The target is a DUF952 domain-containing protein from the Terrabacteria group.

Target sequence: MKILHICAKDDWQQATARGEYLADSLENEGFIHCSRSEQVEKVANSFYVGLPGLVLLHIDADRLTAEVKWEAADGDEFPHIYGPINLDAVVEIEEFEPGEDGLFKYPS

Starting nanobody, numbered sequentially along its chain: QVQLQESGGGLVQAGGSLRLSCAASGNIYSDYAMGWYRQAPGKEREFVAGIISSMTNYADSVKGRFTISRDNAKNTVYLQMNSLKPEDTAVYYCAAASYENIGGYWGQGTQVTVSS

The two are predicted to dock like this:
């Protein structure tokens, strides 16, 4: 099962050097926020409007060492990873840039 | 669970400056998007500036004049507004968003009025 995580390209580069991906939310909330593909455009346009230098991490949830929980938020369910992301669970890194109008598009 | 309170609005002459503050209560982290939006009477709310982690972005109409910053120790986001123009007159709203709250948290707004 594939889930997606939006992060800064520089944060991903640091994760490859460190050997695992960590987000501030792990320390502060206990999990890493992720999305289904159909949720990504709305999250990006609510959260990352106009920001360059992002990537989408394509994560195979079956390869994660950490537990994935689908938890209710904002009338929907979002996947949360309760631990660091082991790098071999990331199966694709996709550049994710806004258009000239500052809005992201991600057809699901 | 997050409450946002804006301050620093007021009346200023064109060419002047104001600094808006947004104090947040609750769990606001550096990987949450924080930002400023504004709404003039009869117009749609528009994005002004945003900050997530160390990344910032600005609407074209304010680039070079406005600066957003964050003080995580004080749980506060600032908007420094320089070279103000009458078209900057609006109610300015602080907003915070997370993955799980797409609609976001919003403050009550602070009025900024720029006289010509």
């Amino acid at each position: 099962m594939k889930i997606l995580h939006i992060c800064a390209k520089d944060d991903w580069q640091q994760a490859t050097a460190r050997g695992e991906y960590l987000a501030d939310s792990l320390e502060n909330e206990g999990f890493i926020h992720c999305s289904r593909s159909e949720q990504v455009e709305k999250v990006a346009n609510s959260f990352y409007v106009g920001l360059p230098g992002l990537v989408l991490l394509h994560i195979d949830a079956d390869r994660l060492t950490a537990e994935v929980k689908w938890e209710a938020a904002d009338g929907d369910e979002f996947p949360h990873i309760y631990g660091p992301i082991n790098l071999d669970a990331v199966v694709e890194i996709e550049e994710f840039e806004p258009g000239e109008d500052g809005l992201f598009k991600y057809p699901s | 669970q997050v409450q946002l309170q804006e301050s620093g609005g007021g009346l200023v002459q064109a060419g002047g400056s104001l600094r808006l503050s947004c104090a947040a209560s609750g769990n606001i982290y550096s990987d949450y998007a924080m930002g400023w939006y504004r709404q003039a009477p009869g117009k749609e709310r528009e994005f002004v500036a945003g900050i997530i982690s160390s990344m910032t972005n600005y609407a074209d109409s304010v680039k070079g004049r406005f600066t957003i910053s964050r003080d995580n120790a004080k749980n506060t986001v600032y908007l420094q507004m320089n070279s103000l123009k009458p078209e900057d007159t609006a109610v300015y709203y602080c907003a915070a968003a997370s993955y799980e709250n797409i609609g976001g948290y919003w403050g009550q707004g602070t009025q900024v009025t720029v006289s010509s």

Every structure and outcome here is computed, so each verdict rests on a prediction and not on an assay.

## Trial 1: Position 33

The first replacement is alanine 33 to serine, in the binder's CDR1. The alanine only grazes target Phe47. What happens to predicted binding is that it goes up, and this variant becomes the parent, the design on which further replacements are made.

Ser33 rests against target Phe47 and hydrogen bonds to its backbone. The likely benefit is a hydroxyl that reaches a polar partner while adding little bulk. Nearby, binder Asp31 switches its hydrogen bond from target Ser25 to Asn28, and binder Tyr32 lets go of target Glu29.

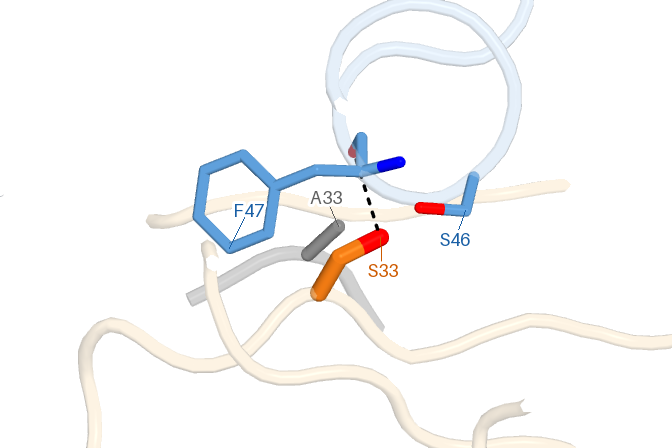
Alanine 33 (gray) to serine (orange), with target Ser46 and Phe47 in blue. Throughout, dashed lines are the polar contacts of just the one model drawn; the text follows the consensus of the predictions, so the two can differ.

## Trial 2: Positions 33 and 100

This trial combines serine 33 to isoleucine with glutamate 100 to histidine, in CDR3. Ser33 bonds to the target Phe47 backbone, while Glu100 hydrogen bonds to target His33 and His80 and lies against Ala73 and Phe78. With both replacements in place, predicted binding falls sharply, and the parent stays.

No reliable pose emerges. Isoleucine cannot supply serine's hydroxyl, and histidine removes an acidic partner for the target histidines, but the blame cannot be divided.

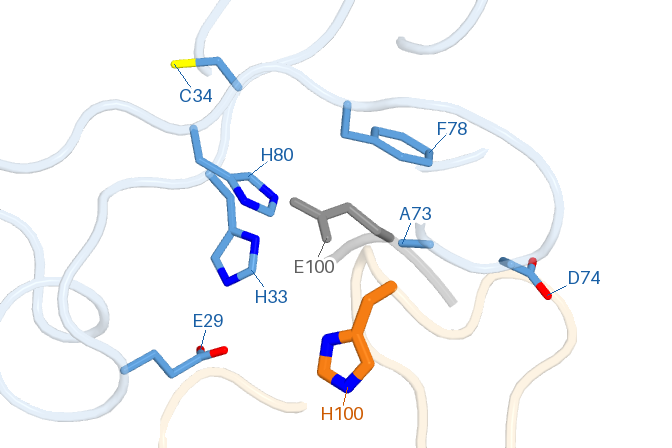
Glutamate 100 to histidine, overlaid on the parent's pose, near target His33, Ala73, Phe78 and His80.

## Trial 3: Position 99

Next is tyrosine 99 to leucine, in CDR3. The tyrosine contacts target Ile6, His33, Val43 and Phe47 and hydrogen bonds to the Ile6 backbone. This binder is predicted to hold the target far more loosely, and it is dropped.

Its placement is too uncertain to show new contacts. A branched, purely nonpolar side chain may be a poor match for this partly polar pocket.

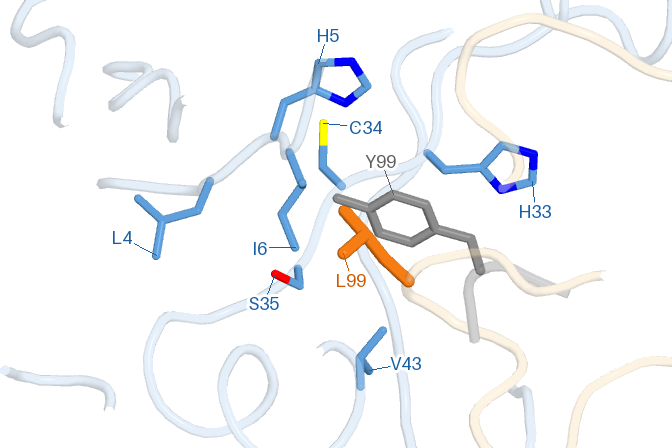
Tyrosine 99 to leucine, with target Ile6, His33 and Val43.

## Trial 4: Positions 31 and 97

Aspartate 31 to serine, in CDR1, comes with alanine 97 to serine, in CDR3. Asp31 touches target Asp24 and Ser25, bonds to Asn28 and sits near the like charge of Glu29. Binder Ala97 brushes target Ser46 and Phe47. Essentially no effect on affinity is expected, and neither replacement is kept.

Ser31 retains the packing and bonds to target Glu29 instead, while Ser97 remains at the edge of contact. Removing the charge repulsion brings no evident gain in this pairing.

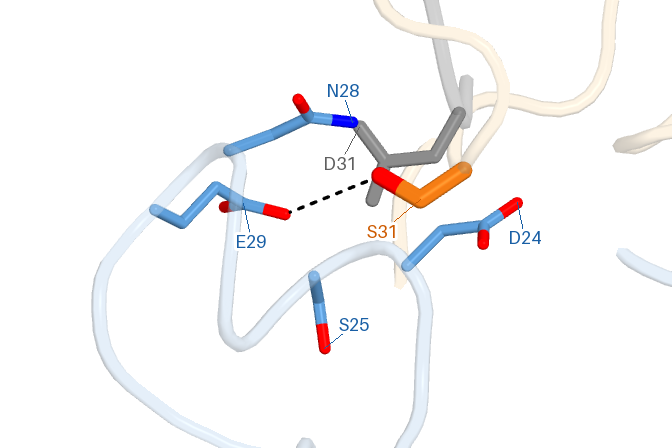
Aspartate 31 to serine, with target Asp24, Ser25, Asn28 and Glu29.

## Trial 5: Position 102

The replacement is isoleucine 102 to leucine, in CDR3. The isoleucine leans on target Lys42 and Val43, and its backbone bonds to Asp74. Predicted binding goes up, and Leu102 joins the parent.

Leucine contacts target Lys42, Ser46, Phe47 and Asp74, and its backbone now bonds to both Ser46 and Asp74. Moving the branch one carbon outward probably lets the loop settle better. Elsewhere, binder Ser53 and Asn57 gain hydrogen bonds to target Asp24 and Gly50, while binder Tyr99 and Glu100 lose theirs to target Ile6 and His33.

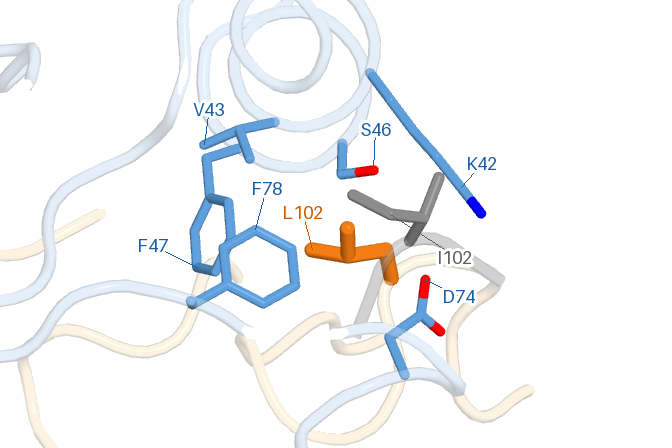
Isoleucine 102 to leucine, among target Lys42, Ser46, Phe47 and Asp74.

## Trial 6: Position 97

Alanine 97 to isoleucine alters a CDR3 residue that now rests on target Ser46. With isoleucine in place, modelled binding rises, and the variant becomes the parent.

Ile97 reaches target Phe47 as well as Ser46, so the larger hydrophobic group plausibly fills space beside the ring. Binder Glu100 also gains a backbone-to-backbone hydrogen bond with target Asp74, and binder Leu102 meets target Val43.

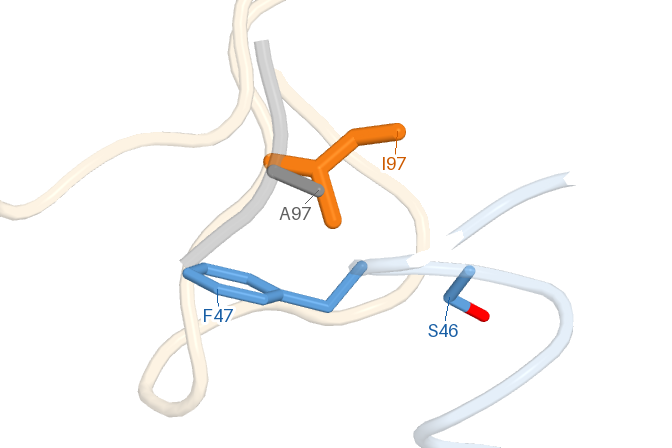
Alanine 97 to isoleucine, beside target Ser46 and Phe47.

## Trial 7: Positions 32 and 100

Tyrosine 32 to arginine, in CDR1, is paired with glutamate 100 to proline. Tyr32 skims target Phe47, and Glu100 makes its backbone bond with target Asp74. The resulting binder is predicted to bind much more loosely, so the parent stands.

The complex has no dependable pose. Proline lacks an amide hydrogen and restricts the backbone, which could disrupt the pairing with target Asp74, although the arginine may also contribute.

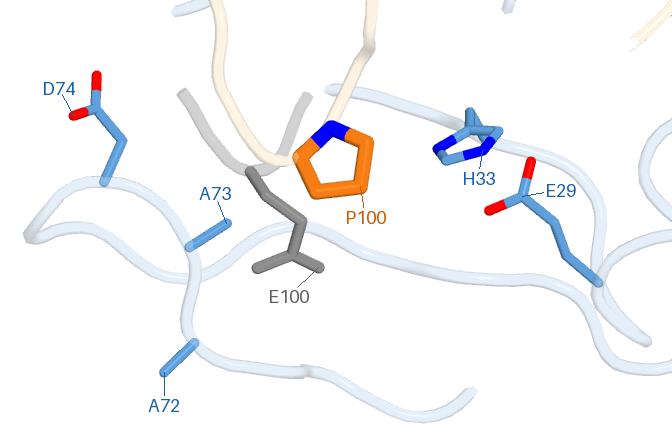
Glutamate 100 to proline, near target His33, Ala73 and Asp74.

## Trial 8: Position 102

Here the replacement is leucine 102 to tyrosine. The leucine sits against target Lys42, Val43, Ser46 and Asp74, with backbone bonds to the last two. The expected effect on affinity is strongly detrimental, and leucine stays.

Tyr102 still touches target Lys42, Val43 and Ser46 but loses both backbone bonds. Binder Glu100 trades target Asp74 for His33, Phe78 and His80, and binder Ile97 leaves target Phe47. The bulky ring seems to push CDR3 out of position.

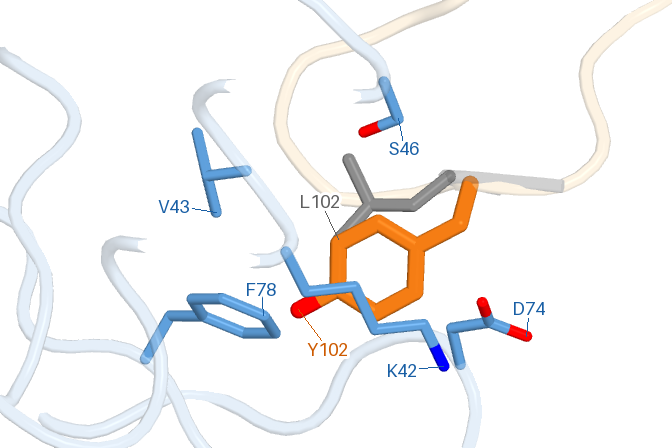
Leucine 102 to tyrosine, with target Lys42, Val43, Ser46 and Asp74.

## Trial 9: Position 33

Serine 33 to tyrosine changes the CDR1 residue that touches target Phe47 and bonds to its backbone. Computed binding goes down steeply, and the parent is unchanged.

Tyr33 keeps the contact but not the hydrogen bond, and binder Glu100 loses its backbone bond to target Asp74. Both side chains carry a hydroxyl, but tyrosine's probably lies too far out to reach the same partner.

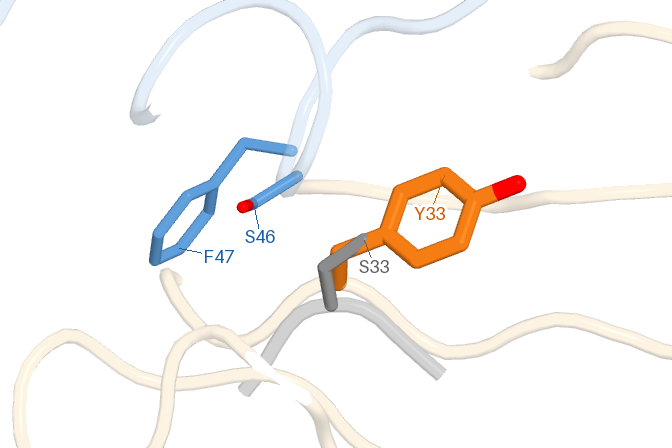
Serine 33 to tyrosine, beside target Ser46 and Phe47.

## Trial 10: Position 52

In CDR2, isoleucine 52 to leucine reshapes a side chain lying on target Phe47 and Tyr48. With leucine in place, predicted binding stays about level, and the parent keeps isoleucine.

Leu52 holds both contacts and adds target Leu51, while binder Asn57 settles against target Gly50. This hydrophobic patch appears to accept either isomer, and added contacts need not mean a better design.

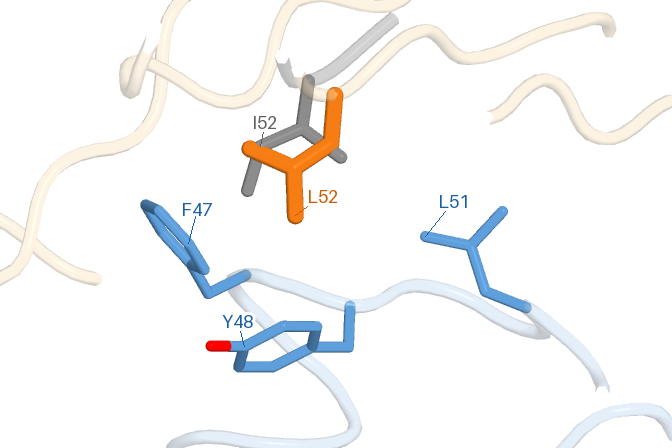
Isoleucine 52 to leucine, with target Phe47, Tyr48 and Leu51.

## Trial 11: Position 98

Serine 98 to phenylalanine affects a CDR3 residue with only marginal contact to target Phe47. This binder is predicted to grip the target more loosely and is set aside.

Phe98 engages that ring no better than serine does. Meanwhile target Asp74 loses its backbone bond with binder Glu100 and its packing with binder Leu102, suggesting that the extra bulk disturbs the loop without adding a useful contact.

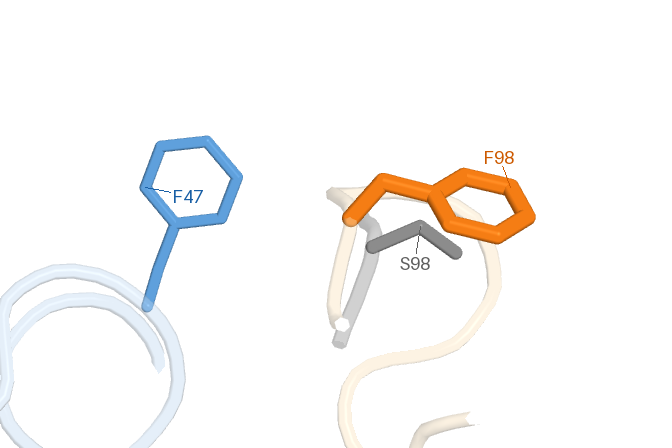
Serine 98 to phenylalanine, near target Phe47.

## Trial 12: Position 53

The replacement is serine 53 to glycine, in CDR2, where the serine hydrogen bonds to target Asp24. No real effect on affinity is expected, and the parent retains serine.

Gly53 makes no consistent contact with the target. The lost bond is apparently worth little, perhaps because water can take its place.

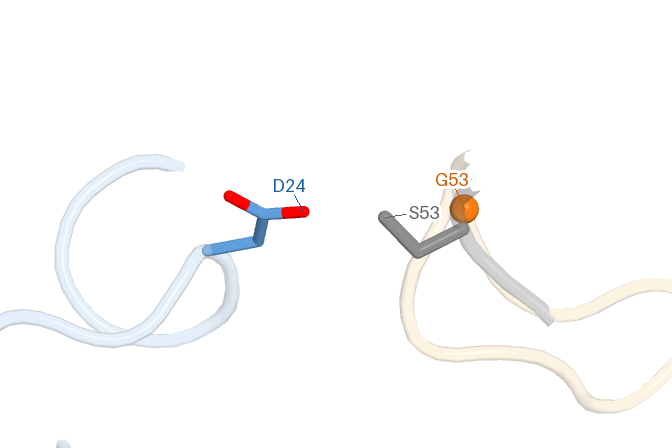
Serine 53 to glycine, near target Asp24.

## Trial 13: Position 99

Tyrosine 99 to asparagine changes a side chain now nestled among target His33, Val43, Phe47 and Phe78. What happens to modelled binding is that it goes far down, so tyrosine stays.

Asn99 touches only target His33 and Phe47, and new bonds from binder Glu100 to target His33 and His80 do not compensate. The short amide may be buried without reaching a hydrogen-bond partner.

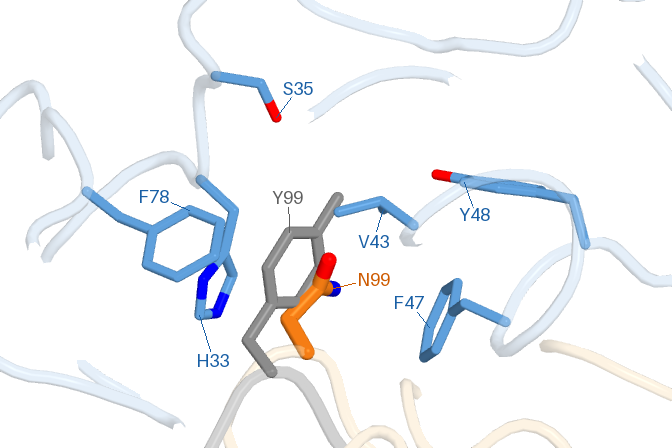
Tyrosine 99 to asparagine, among target His33, Val43, Phe47 and Phe78.

## Trial 14: Position 102

Leucine 102 to proline alters the residue that contacts target Lys42 and Val43 and bonds through its backbone to Ser46 and Asp74. With proline in place, predicted binding falls a long way, and the variant is discarded.

Pro102 touches only target Lys42. Both backbone bonds vanish, as does the one between binder Glu100 and target Asp74. Proline's rigid ring and missing amide hydrogen likely prevent the backbone arrangement that leucine allows.

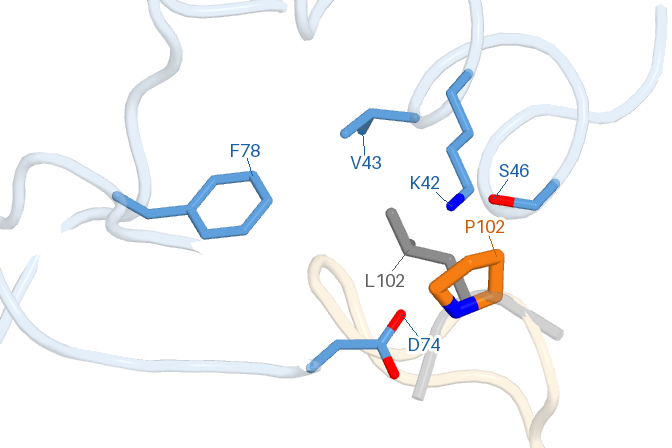
Leucine 102 to proline, with target Lys42, Val43, Ser46 and Asp74.

## Trial 15: Position 99

Tyrosine 99 to alanine trims the side chain that meets target His33, Val43, Phe47 and Phe78. The binder is expected to bind more loosely, and the parent stands.

Ala99 keeps only target His33 and Phe47, while binder Glu100 picks up contacts with target His33 and Phe78. The penalty is milder than with asparagine, which suggests that underfilling this pocket costs less than inserting a mismatched group.

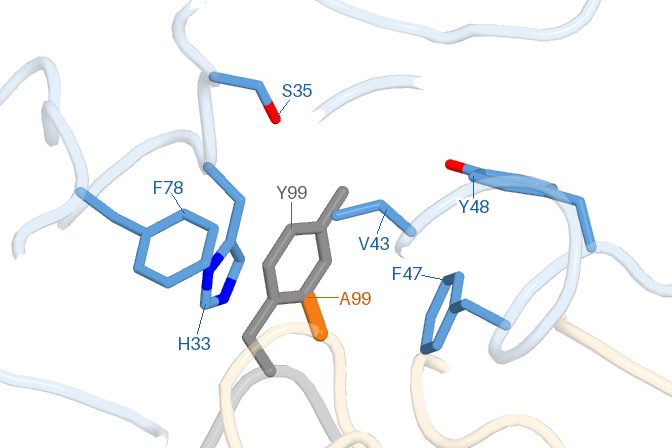
Tyrosine 99 to alanine, with target His33, Val43, Phe47 and Phe78.

## Trial 16: Positions 98 and 99

Serine 98 to arginine accompanies tyrosine 99 to aspartate. Ser98 hardly reaches target Phe47, while Tyr99 occupies the pocket of target His33, Val43, Phe47 and Phe78. The predicted effect on affinity is severely detrimental, and neither is carried forward.

Arg98 forms a salt bridge with target Glu29, but Asp99 loses target Val43 and Phe78, and binder Glu100 loses its backbone bond to target Asp74. Burying a carboxylate beside an aromatic ring is a plausible cost, though neither replacement is tested alone.

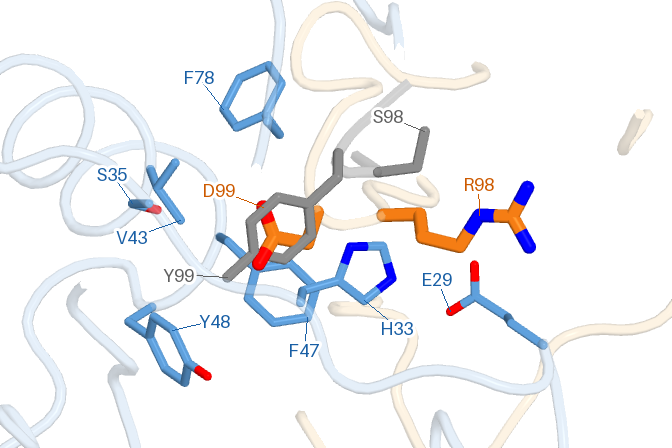
Serine 98 to arginine and tyrosine 99 to aspartate, with target Glu29, His33, Val43 and Phe47.

## Trial 17: Positions 55 and 57

Two CDR2 replacements come together: methionine 55 to arginine and asparagine 57 to glycine. Both old residues touch target Leu51, and Asn57 bonds to the backbone of target Val49 and Gly50. Predicted binding goes up, and both enter the parent.

Arg55 lies on target Ala8 and forms a salt bridge with Asp11, while Gly57 makes only faint contact. The binder's framework Phe47 gains contacts with target Gly50 and Gly102, and binder Ile52 reaches target Leu51, although a few contacts elsewhere lapse. The charge pair may help, or glycine may permit a closer approach; the trial cannot separate them.

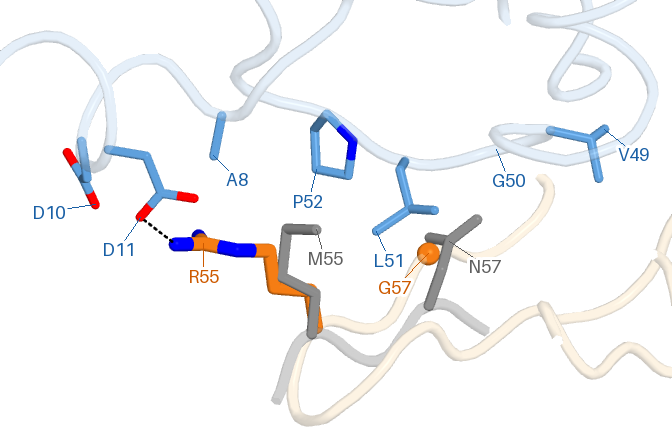
Methionine 55 to arginine and asparagine 57 to glycine, with target Ala8, Asp11, Gly50 and Leu51.

## Trial 18: Position 103

Glycine 103 to asparagine adds a side chain where CDR3 just brushes target Asp74. With asparagine in place, computed binding stays roughly level, and glycine is retained.

Asn103 only skirts target Lys42 and Asp74. The position probably lies too far toward the rim for this replacement to matter.

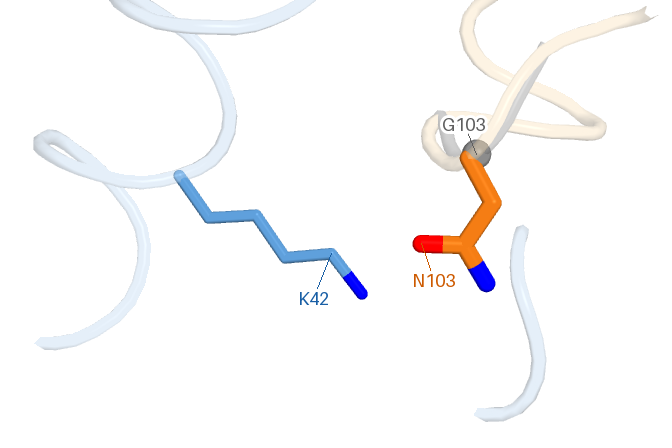
Glycine 103 to asparagine, near target Lys42.

## Trial 19: Position 99

The replacement is tyrosine 99 to glutamine. In the current parent, the tyrosine contacts target His33, Val43 and Phe47 and hydrogen bonds to Tyr48. The variant is predicted to bind much like the parent, which stays.

Gln99 keeps target His33, Phe47 and the bond to Tyr48, while binder Leu102 takes up the contact with target Val43. A ring is therefore not essential here, and reach combined with a polar tip may suffice. The other replacements at this position use earlier parents, so the comparison is imperfect.

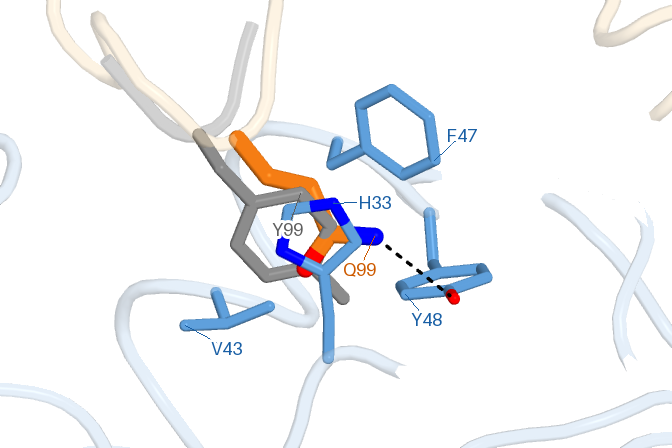
Tyrosine 99 to glutamine, among target His33, Val43, Phe47 and Tyr48.

## The resulting design

The best design overall is: QVQLQESGGGLVQAGGSLRLSCAASGNIYSDYSMGWYRQAPGKEREFVAGIISSRTGYADSVKGRFTISRDNAKNTVYLQMNSLKPEDTAVYYCAAISYENLGGYWGQGTQVTVSS

It carries alanine 33 to serine, methionine 55 to arginine, asparagine 57 to glycine, alanine 97 to isoleucine and isoleucine 102 to leucine. It is predicted to bind far better than the starting nanobody, with a confidently modelled interface.

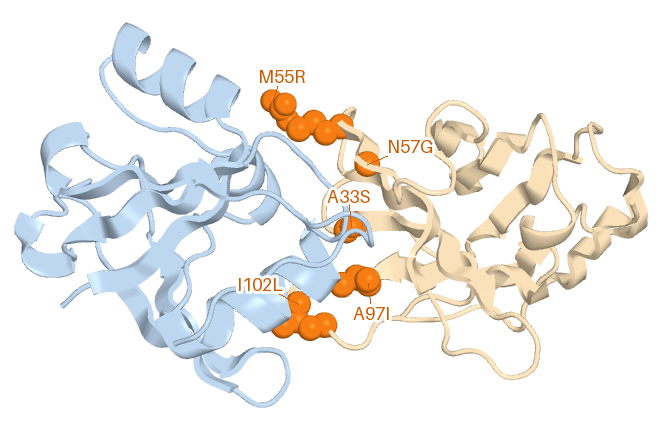
The whole final complex, with the target pale blue, the binder pale orange and the side chains that differ from the start as orange spheres.

## What this target wants

The predictions favor a binder that surrounds target Phe47. That means a small hydrogen-bonding serine at binder position 33, isoleucine or leucine at 52, and a hydrophobic isoleucine at 97. Binder position 99 does best with a long, neutral side chain able to bond to target Tyr48, either tyrosine or glutamine.

They also favor a CDR3 whose backbone, at positions 100 and 102, bonds to target Asp74 and, from 102, to target Ser46. Leucine at 102 supports this best among the residues tried. In CDR2, Arg55 and Gly57 are favored as a pair, with the arginine facing target Asp11. The replacements tried at binder positions 31, 53 and 103 make little difference.

The predictions argue against bulk at 33, phenylalanine at 98, tyrosine or proline at 102, and leucine, alanine or short polar residues at 99. Histidine and proline at 100 are suspect, though each is tested only in a pair. Above all, they favor preserving the fit around target Phe47 and the backbone bonds of CDR3 when adding contacts elsewhere.